# Tuning a nanobody against an anti-sigma factor antagonist

The target is an anti-sigma factor antagonist from Pseudomonadota.

Target sequence: MKLNHKDFNGARLVTVCEDRIDAVCAIQFKDEMRKLTDEGPNRVVLDMSQVQFLDSSGLGAVVAVLKAKKSEQSLELASLQPAVHKVFRLTRMDTVFSIHDDATAAIESVANAS

Starting nanobody, numbered sequentially rather than by an antibody scheme: DVQLVESGGGLVQAGGSLRLSCAASGFTISSLDLYWGRQAPGKGREWVSFILSEVDFIAYASSVKGRFTISRDNAKNTLYLQMNNLKPEDTALYYCAKIDIEDNVVSESWGQGTQVTVSS

A model of the two together, with the target as the first chain:
């Protein structure tokens, strides 16, 4: 599981450099995300533009990262592919996460990050 | 074979409380994503509360937050919904559901439901 990151405008943009978040990589995803969120900006935006597939373990891993964050931190999602976005909608996770259409726009905008 | 059986519904006065149970068989409740939903007469289904059992993540619909509490008992393989301060608009068929996702395909298995009727 490869994650890249970049800090911009008081936020950390984390990019998932894999086409799947699933049972094969769920543990590694959680471990790497924890490292990237333990220090740095309170606002984290997860760019999922390369992610084509999820399963139950993958969804659980994304939610586990949200649950593990500090109370002053936020985890937001961005650039979900249509099929992946549908999984979030059908599981009602779109009511739990802030989801942006575009990761770059979310990070580059200095107005209203909520 | 997955089976979900709801119980604990009934008629209750506004302001009252009920506890719903969802007994599961055919799978271990602690390994699965589960939720409570409801359907009022003539309305579509709406979610009420869910628990992602692997990570113990819990969320509630805004209409029930602060009044309803989801929980589970892994030894009894049972999901619960404690409903307090019930209102007439909470009247619905309440059901529990199991969610599975594989390669973006979301599938759900529902119980038969238990009726909750709140009178004013």
């Amino acid at each position: 599981m490869k994650l890249n990151h970049k800090d911009f405008n008081g936020a950390r943009l984390v990019t998932v450099c894999e086409d799947r978040i699933d049972a094969v990589c769920a543990i590694q995803f959680k471990d790497e995300m924890r490292k990237l969120t333990d220090e740095g900006p309170n606002r984290v935006v997860l760019d999922m533009s390369q992610v084509q597939f999820l399963d139950s373990s993958g969804l659980g891993a994304v939610v586990a990262v949200l649950k593990a964050k500090k109370s002053e931190q936020s985890l937001e999602l961005a650039s979900l592919q249509p099929a992946v976005h549908k999984v979030f909608r059908l599981t009602r996770m779109d009511t739990v996460f802030s989801i942006h259409d575009d990761a770059t726009a979310a990070i580059e905008s200095v107005a209203n990050a909520s | 074979d997955v089976q979900l059986v709801e119980s604990g519904g009934g008629l209750v006065q506004a302001g009252g409380s009920l506890r719903l149970s969802c007994a599961a068989s055919g799978f271990t409740i602690s390994s699965l994503d589960l939720y409570w939903g409801r359907q009022a007469p003539g309305k579509g289904r709406e979610w009420v509360s869910f628990i992602l059992s692997e990570v113990d993540f819990i969320a509630y619909a805004s209409s029930v937050k602060g009044r309803f509490t989801i929980s589970r008992d892994n030894a009894k393989n049972t999901l619960y919904l404690q409903m307090n301060n019930l209102k007439p608009e909470d009247t619905a068929l309440y059901y529990c559901a199991k969610i599975d996702i594989e390669d973006n395909v979301v599938s759900e298995s529902w119980g038969q439901g238990t009726q909750v009727t709140v009178s004013s």

Every structure and effect described here is a computed prediction, and none has been measured.

## CDR3 and CDR1 around target Thr91

Problem: Does V106A, in the binder's CDR3, strengthen binding to the target?

Solution: No, predicted binding gets much weaker. Binder Val106 rests against target Val87, Leu90 and Thr91, and with alanine the nanobody cannot be placed reliably. A lone methyl group is probably too small to cover this largely nonpolar stretch of helix. The starting design remains the parent sequence, the best so far, from which each variant is made.

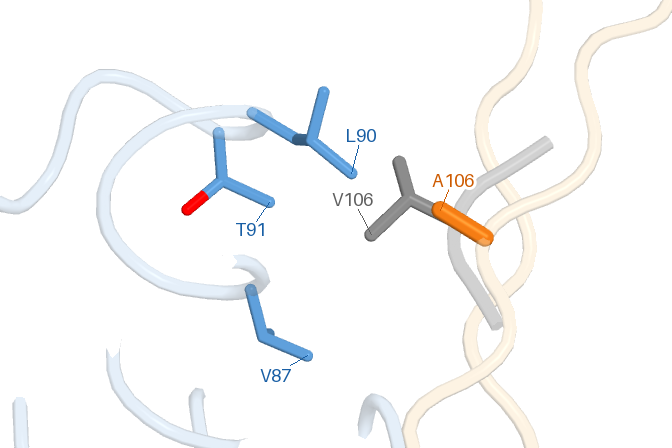
V106A beside target Val87, Leu90 and Thr91, with the old side chain gray, the new one orange and target residues blue. Here and below, any dashes link polar atoms that lie close in one sampled model; only those that persist from model to model count as bonds in the text.

Problem: What is the net effect of giving the parent sequence D33F in CDR1 and D100T in CDR3?

Solution: A net gain in predicted binding. Binder Asp33 only grazes target Ser56, whereas Phe33 lies against target Leu59, Thr91 and Met93. Binder residue 100 just brushes Ser56 before and after. Covering a hydrophobic patch with an aromatic ring is a plausible cause, though this variant cannot separate the mutations. Both enter the parent sequence.

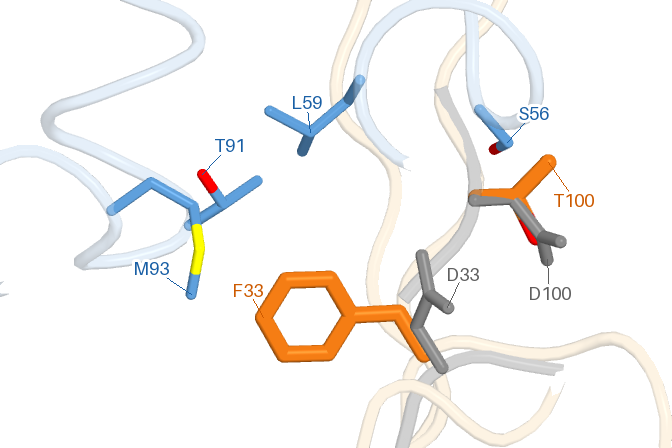
D33F and D100T with target Ser56, Leu59, Thr91 and Met93.

Problem: In brief, what is the expected effect of F33V?

Solution: It is expected to diminish binding. Binder Phe33 reaches target Leu59, Thr91 and Met93, while valine finds no lasting contact. Being hydrophobic seems insufficient here if the side chain is too short to reach the target.

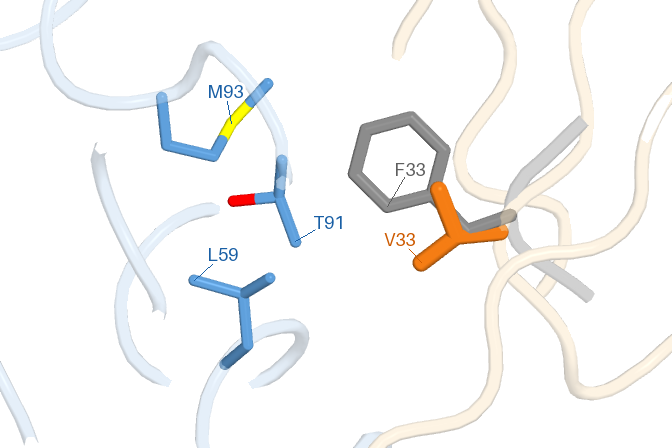
F33V with target Leu59, Thr91 and Met93.

Problem: Do F33Y and V106D together strengthen binding?

Solution: No, modelled binding gets much weaker. Binder Tyr33 hydrogen-bonds to the backbone of target Thr91 but gives up Leu59 and Met93. Binder Asp106 forms a salt bridge with target Lys86 and keeps Leu90, but loses Val87. Binder Ile101 also loses its packing against target Ser56, Leu59 and Thr91. The new polar bonds apparently fail to repay the lost nonpolar contact.

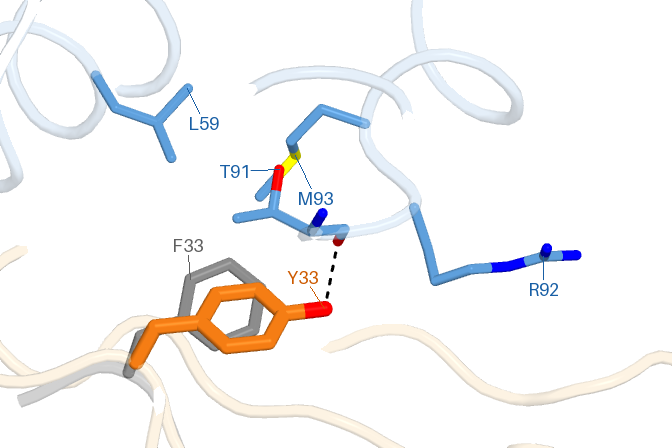
F33Y with target Leu59, Thr91, Arg92 and Met93.

## CDR3 and CDR2 along the target's Gln52 loop and adjoining helix

Problem: What is the net effect of the CDR3 mutations T100H and N104L?

Solution: A net loss in predicted binding. Binder His100, like threonine, hardly meets target Ser56. Binder Leu104 keeps the backbone-to-backbone bond with target Leu54 and adds packing against Leu54 and Val84, but cannot make asparagine's side-chain hydrogen bonds to the Gln52 and Leu54 backbone. Those bonds may be worth more than leucine's extra packing, although T100H could also contribute.

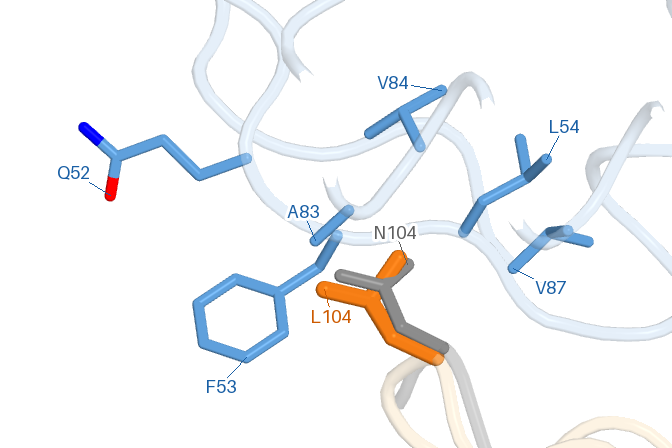
N104L with target Gln52, Phe53, Leu54, Ala83, Val84 and Val87.

Problem: What effect should we expect from V55F in CDR2 with I101T in CDR3?

Solution: They are expected to diminish binding greatly. Binder Phe55 spreads over target Lys30, Ser57, Gly60, Ala61 and Ala64, without valine's backbone hydrogen bond to Lys67. Binder Thr101 retains only target Val87 from isoleucine's broad footprint. The nanobody shifts, and although its Phe57 gains target Met93, its Phe33 loses that residue and its Asn104 loses the backbone-to-backbone bond with target Leu54. Either mutation could drive the movement.

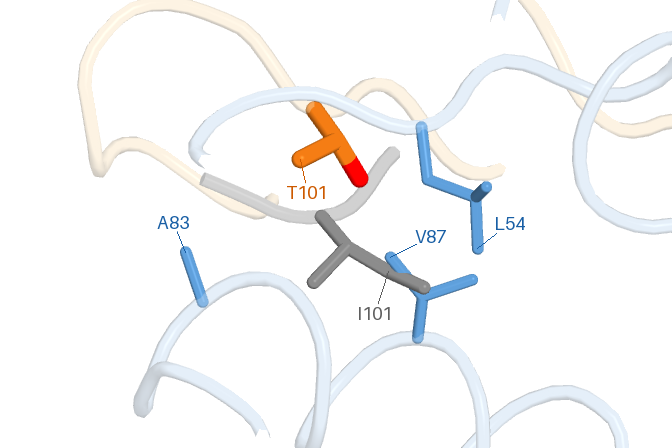
I101T with target Leu54, Ala83 and Val87, the old binder laid onto the new pose.

Problem: Do D103F and N104W, both in CDR3, strengthen binding?

Solution: No, predicted binding gets far weaker. In the parent sequence, binder Asp103 forms a salt bridge with target Arg20, and binder Asn104 hydrogen-bonds to the backbone of target Gln52 and Leu54. The variant has no dependable placement on the target. Two bulky aromatic groups probably sacrifice these polar links and crowd the loop.

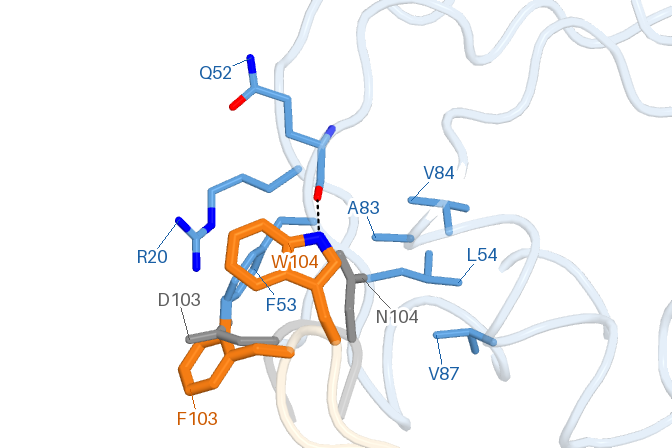
N104W and D103F with target residues including Arg20, Gln52, Phe53 and Leu54.

Problem: What is the net effect of F50Y in CDR2 with I101V in CDR3?

Solution: Essentially no net effect is predicted. Binder Tyr50 sits against target Met93 as phenylalanine does. Binder Val101 loses packing against target Ser56, Leu59 and Thr91, but holds Asp55, Val87 and its backbone hydrogen bonds to Ser56. A smaller nonpolar side chain seems tolerable in this pairing. Neither mutation is carried forward.

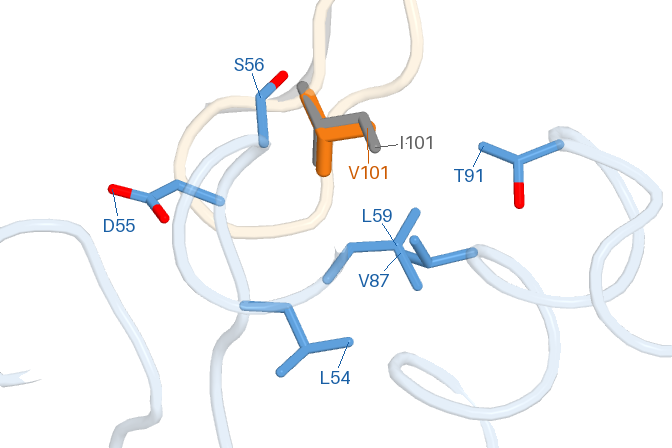
I101V with target Leu54, Asp55, Ser56, Leu59, Val87 and Thr91.

## The surface from target Leu90 to Met93

Problem: What is the expected effect of F33S in CDR1 with I99Y in CDR3?

Solution: They are expected to diminish binding. Binder Tyr99 settles against target Thr91, which isoleucine only skims, but binder Ser33 has none of phenylalanine's contacts with target Leu59, Thr91 and Met93. As with valine, a short side chain at position 33 probably leaves that patch uncovered.

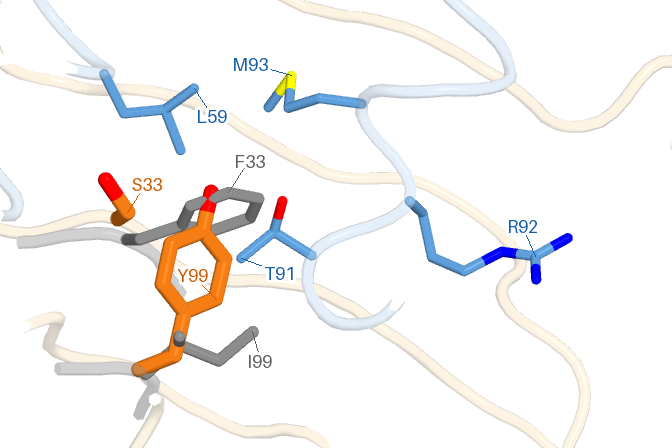
I99Y and F33S with target Leu59, Thr91, Arg92 and Met93.

Problem: Do the CDR3 mutations V106K and E108I strengthen binding?

Solution: No, computed binding gets much weaker. Binder Lys106 keeps target Leu90 but loses Val87, and binder Ile108 lacks even glutamate's faint contact with target Leu90 and Arg92. Binder Phe50 gains target Arg92, while binder Ile101 stops packing against target Ser56 and Leu59. The resemblance to the V106D variant suggests that either charge suits position 106 poorly, though neither is tested alone.

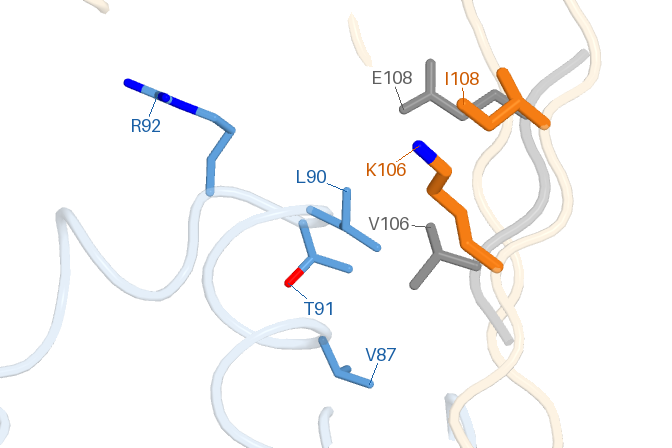
V106K and E108I with target Val87, Leu90, Thr91 and Arg92.

Problem: What is the net effect of E108F by itself?

Solution: A net gain in predicted binding. Binder Glu108 lightly touches target Leu90 and Arg92, and Phe108 merely grazes Leu90, so the contacts do not explain the improvement. An influence on the shape of CDR3 is one possibility. E108F joins the parent sequence.

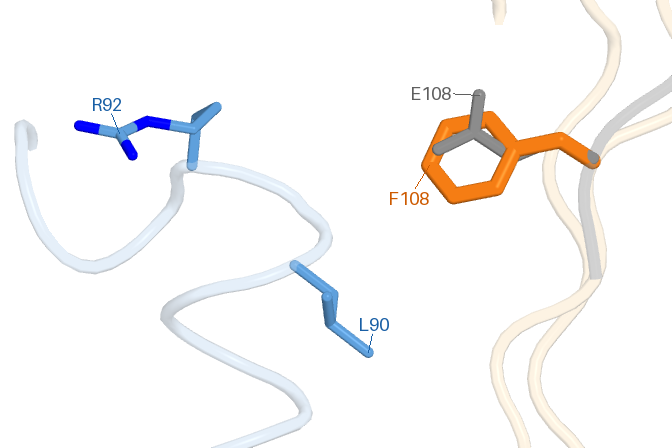
E108F with target Leu90 and Arg92.

## The CDR3 tip and the surrounding loops

Problem: What should we expect from F57M in CDR2 with I101Q in CDR3?

Solution: They are expected to diminish binding sharply. Binder Phe57 normally covers target Val63, Leu66 and Val96, while binder Ile101 nestles among target Asp55, Ser56, Leu59, Val87 and Thr91. No trustworthy complex emerges for the variant. Removing a ring from one hydrophobic patch while putting an amide into another may undermine both.

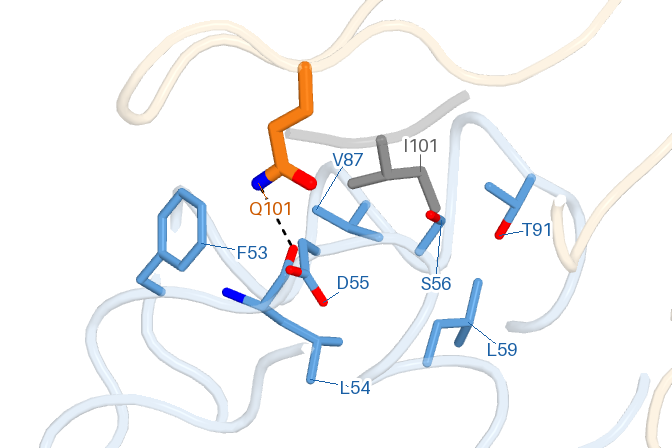
I101Q with target residues including Asp55, Ser56, Leu59, Val87 and Thr91.

Problem: Does D103E strengthen binding?

Solution: No, predicted binding stays about the same. Binder Glu103 preserves both the salt bridge to target Arg20 and the contact with Phe53. The flexible arginine can presumably accommodate an acid that is one carbon longer. The parent sequence keeps Asp103.

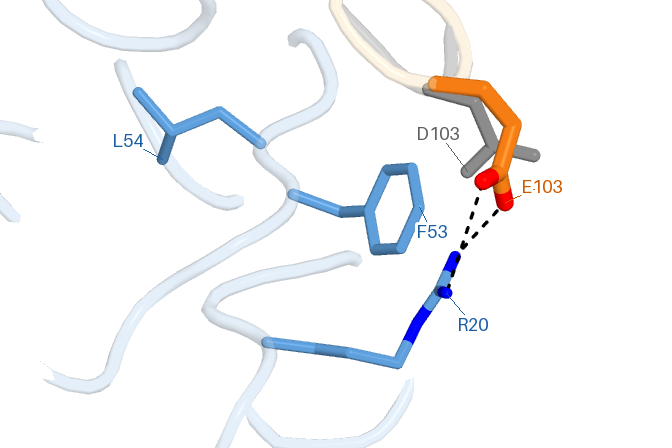
D103E with target Arg20, Phe53 and Leu54.

Problem: What is the net effect of I101T alone?

Solution: A large net loss in predicted binding. Binder Thr101 keeps target Asp55, Val87 and the hydrogen bonds to Ser56, but loses packing against Ser56, Leu59 and Thr91. Valine, alongside F50Y, has the same contacts with no evident penalty, so the lost packing is an incomplete explanation. Because threonine and valine are similar in shape, the likely cost is a hydroxyl group in nonpolar surroundings.

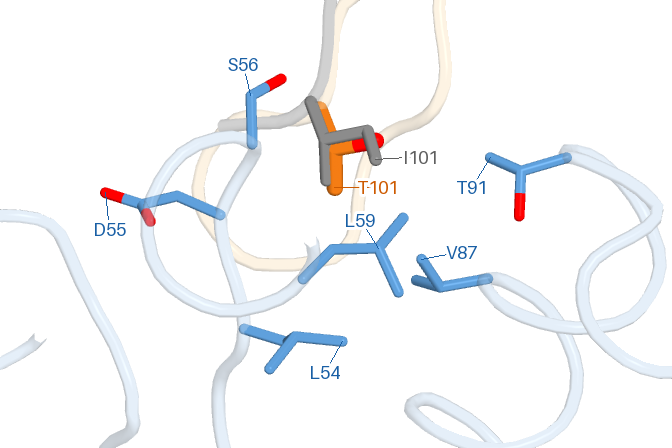
I101T with target Leu54, Asp55, Ser56, Leu59, Val87 and Thr91.

Problem: In short, what is the expected effect of N104F?

Solution: It is expected to diminish binding greatly. Binder Phe104 keeps target Phe53, Ala83 and the backbone-to-backbone bond with Leu54, but loses Val87 and the side-chain hydrogen bonds to Gln52 and Leu54. Binder Asp103 gains a backbone bond to target Leu54, which apparently cannot compensate. The rigid ring seems to remove polar bonds without adding useful packing.

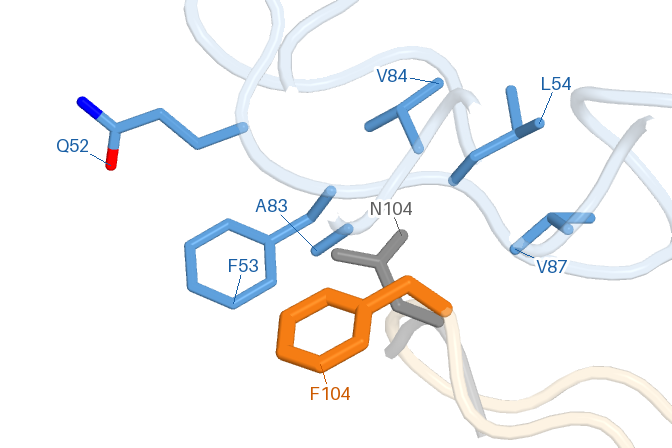
N104F with target Gln52, Phe53, Leu54, Ala83, Val84 and Val87.

Problem: Does N104Q strengthen binding?

Solution: No, modelled binding gets far weaker. Binder Gln104 still touches target Phe53 and Ala83, but loses Val87 and all of asparagine's hydrogen bonds to Gln52 and Leu54. The amide group is the same, so the extra carbon probably carries it out of alignment with the target backbone.

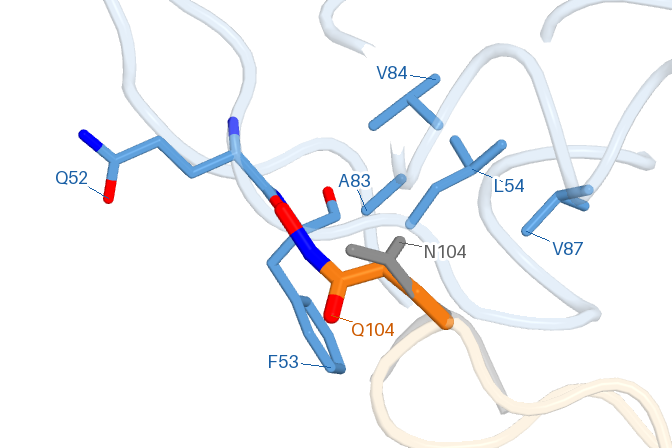
N104Q with target Gln52, Phe53, Leu54, Ala83, Val84 and Val87.

Problem: What is the net effect of T28S in CDR1 with I99V in CDR3?

Solution: A net gain in predicted binding. Binder residue 28 makes no persistent target contact in either form, and binder Val99 brushes target Thr91 where isoleucine brushes both Ser56 and Thr91. Elsewhere, binder Leu52 gains packing against target Met93, and binder Asp103 gains a backbone-to-backbone bond with target Leu54. The benefit may come indirectly from how the loops settle, and cannot be assigned to either mutation. Both enter the parent sequence.

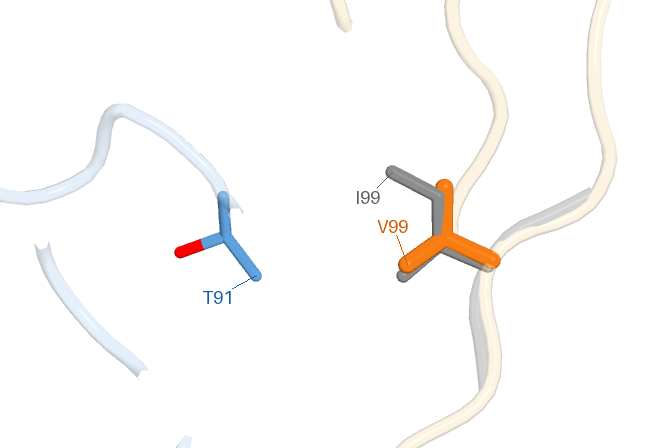
I99V with target Thr91.

Problem: What is the expected effect of F33H with N104M?

Solution: They are expected to have little or no effect. Binder His33 trades target Thr91 and Met93 for contact with Ser56 and a hydrogen bond to its backbone. Binder Met104 loses asparagine's hydrogen bonds but adds packing against target Leu54 and Val84. Binder Asp103 loses its links to target Arg20 and Leu54, while binder Glu54 gains a salt bridge to target Lys30, and binder Val55 and Ile101 gain packing against target Lys67 and Leu54, respectively. Gains and losses appear to cancel, and the parent sequence stands.

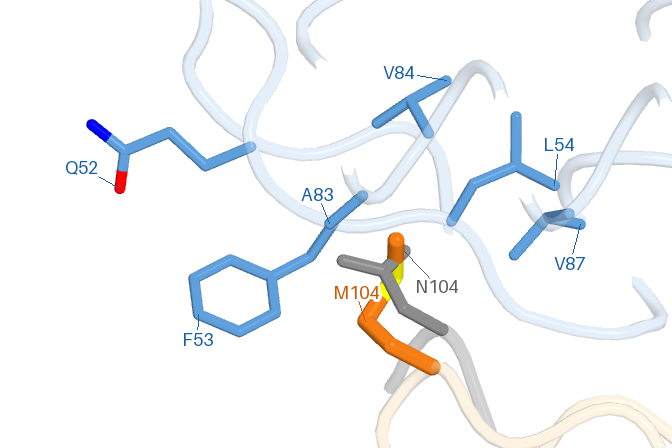
N104M with target Gln52, Phe53, Leu54, Ala83, Val84 and Val87.

Problem: Do D103E and N104T together strengthen binding?

Solution: No, predicted binding stays about the same. Binder Glu103 keeps the salt bridge to target Arg20 but loses the backbone bond with Leu54. Binder Thr104 preserves the hydrogen bonds to target Gln52 and Leu54 and the contact with Ala83, exchanging Phe53 and Val87 for Val84. Its short, hydroxyl-bearing side chain seems able to stand in for asparagine. Neither mutation is kept.

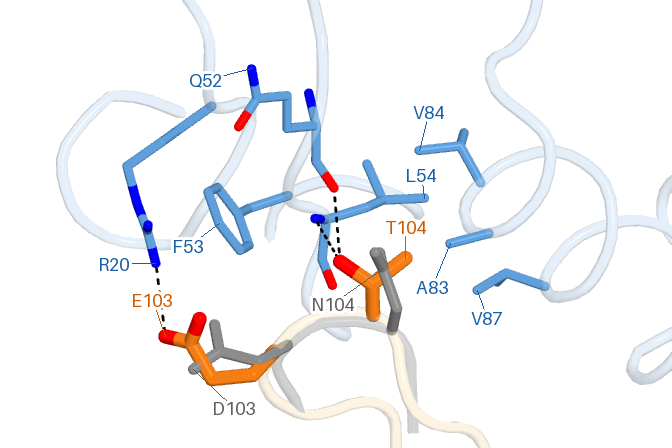
N104T and D103E with target residues including Arg20, Gln52, Leu54, Ala83 and Val84.

## The whole interface

The best design carries T28S, D33F, I99V, D100T and E108F. It is predicted to bind far better than the starting nanobody, and its interface is modelled with confidence.

Final sequence: DVQLVESGGGLVQAGGSLRLSCAASGFSISSLFLYWGRQAPGKGREWVSFILSEVDFIAYASSVKGRFTISRDNAKNTLYLQMNNLKPEDTALYYCAKVTIEDNVVSFSWGQGTQVTVSS

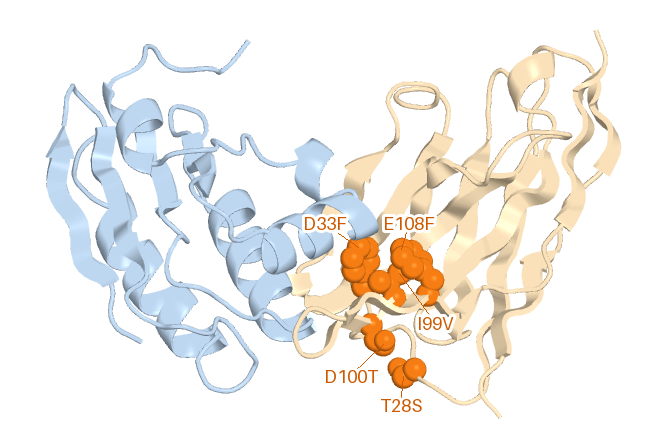
The final complex, with the target pale blue, the binder pale orange and side chains that differ from the start as orange spheres.

The predictions favor a binder that covers the target's nonpolar helical surface while hydrogen-bonding to its backbone between Gln52 and Ser56. In CDR3, this means a branched hydrophobic residue at position 101, isoleucine or perhaps valine, and valine at 106 against target Val87, Leu90 and Thr91. Variants with a polar residue at 101, or with alanine or a charge at 106, all fare much worse.

At binder position 103, either acid can pair with target Arg20. Position 104 favors a short hydrogen-bonding side chain, asparagine or, alongside D103E, threonine. Glutamine and aromatic rings are best avoided there. The leucine variant also falls behind, and methionine breaks even in its only test, with F33H.

At binder position 33, the predictions favor phenylalanine against target Thr91 and Met93 over short side chains. Binder Trp47, Phe50, Leu52 and Phe57 extend the hydrophobic cover around target Val63, Met93 and Val96, and the backbone of binder Val55 and Asp56 holds target Lys67, though none of these is tested alone. Phe108 and the Ser28 and Val99 pair improve predicted binding with little direct contact, so binder positions at the margins of the interface also deserve attention.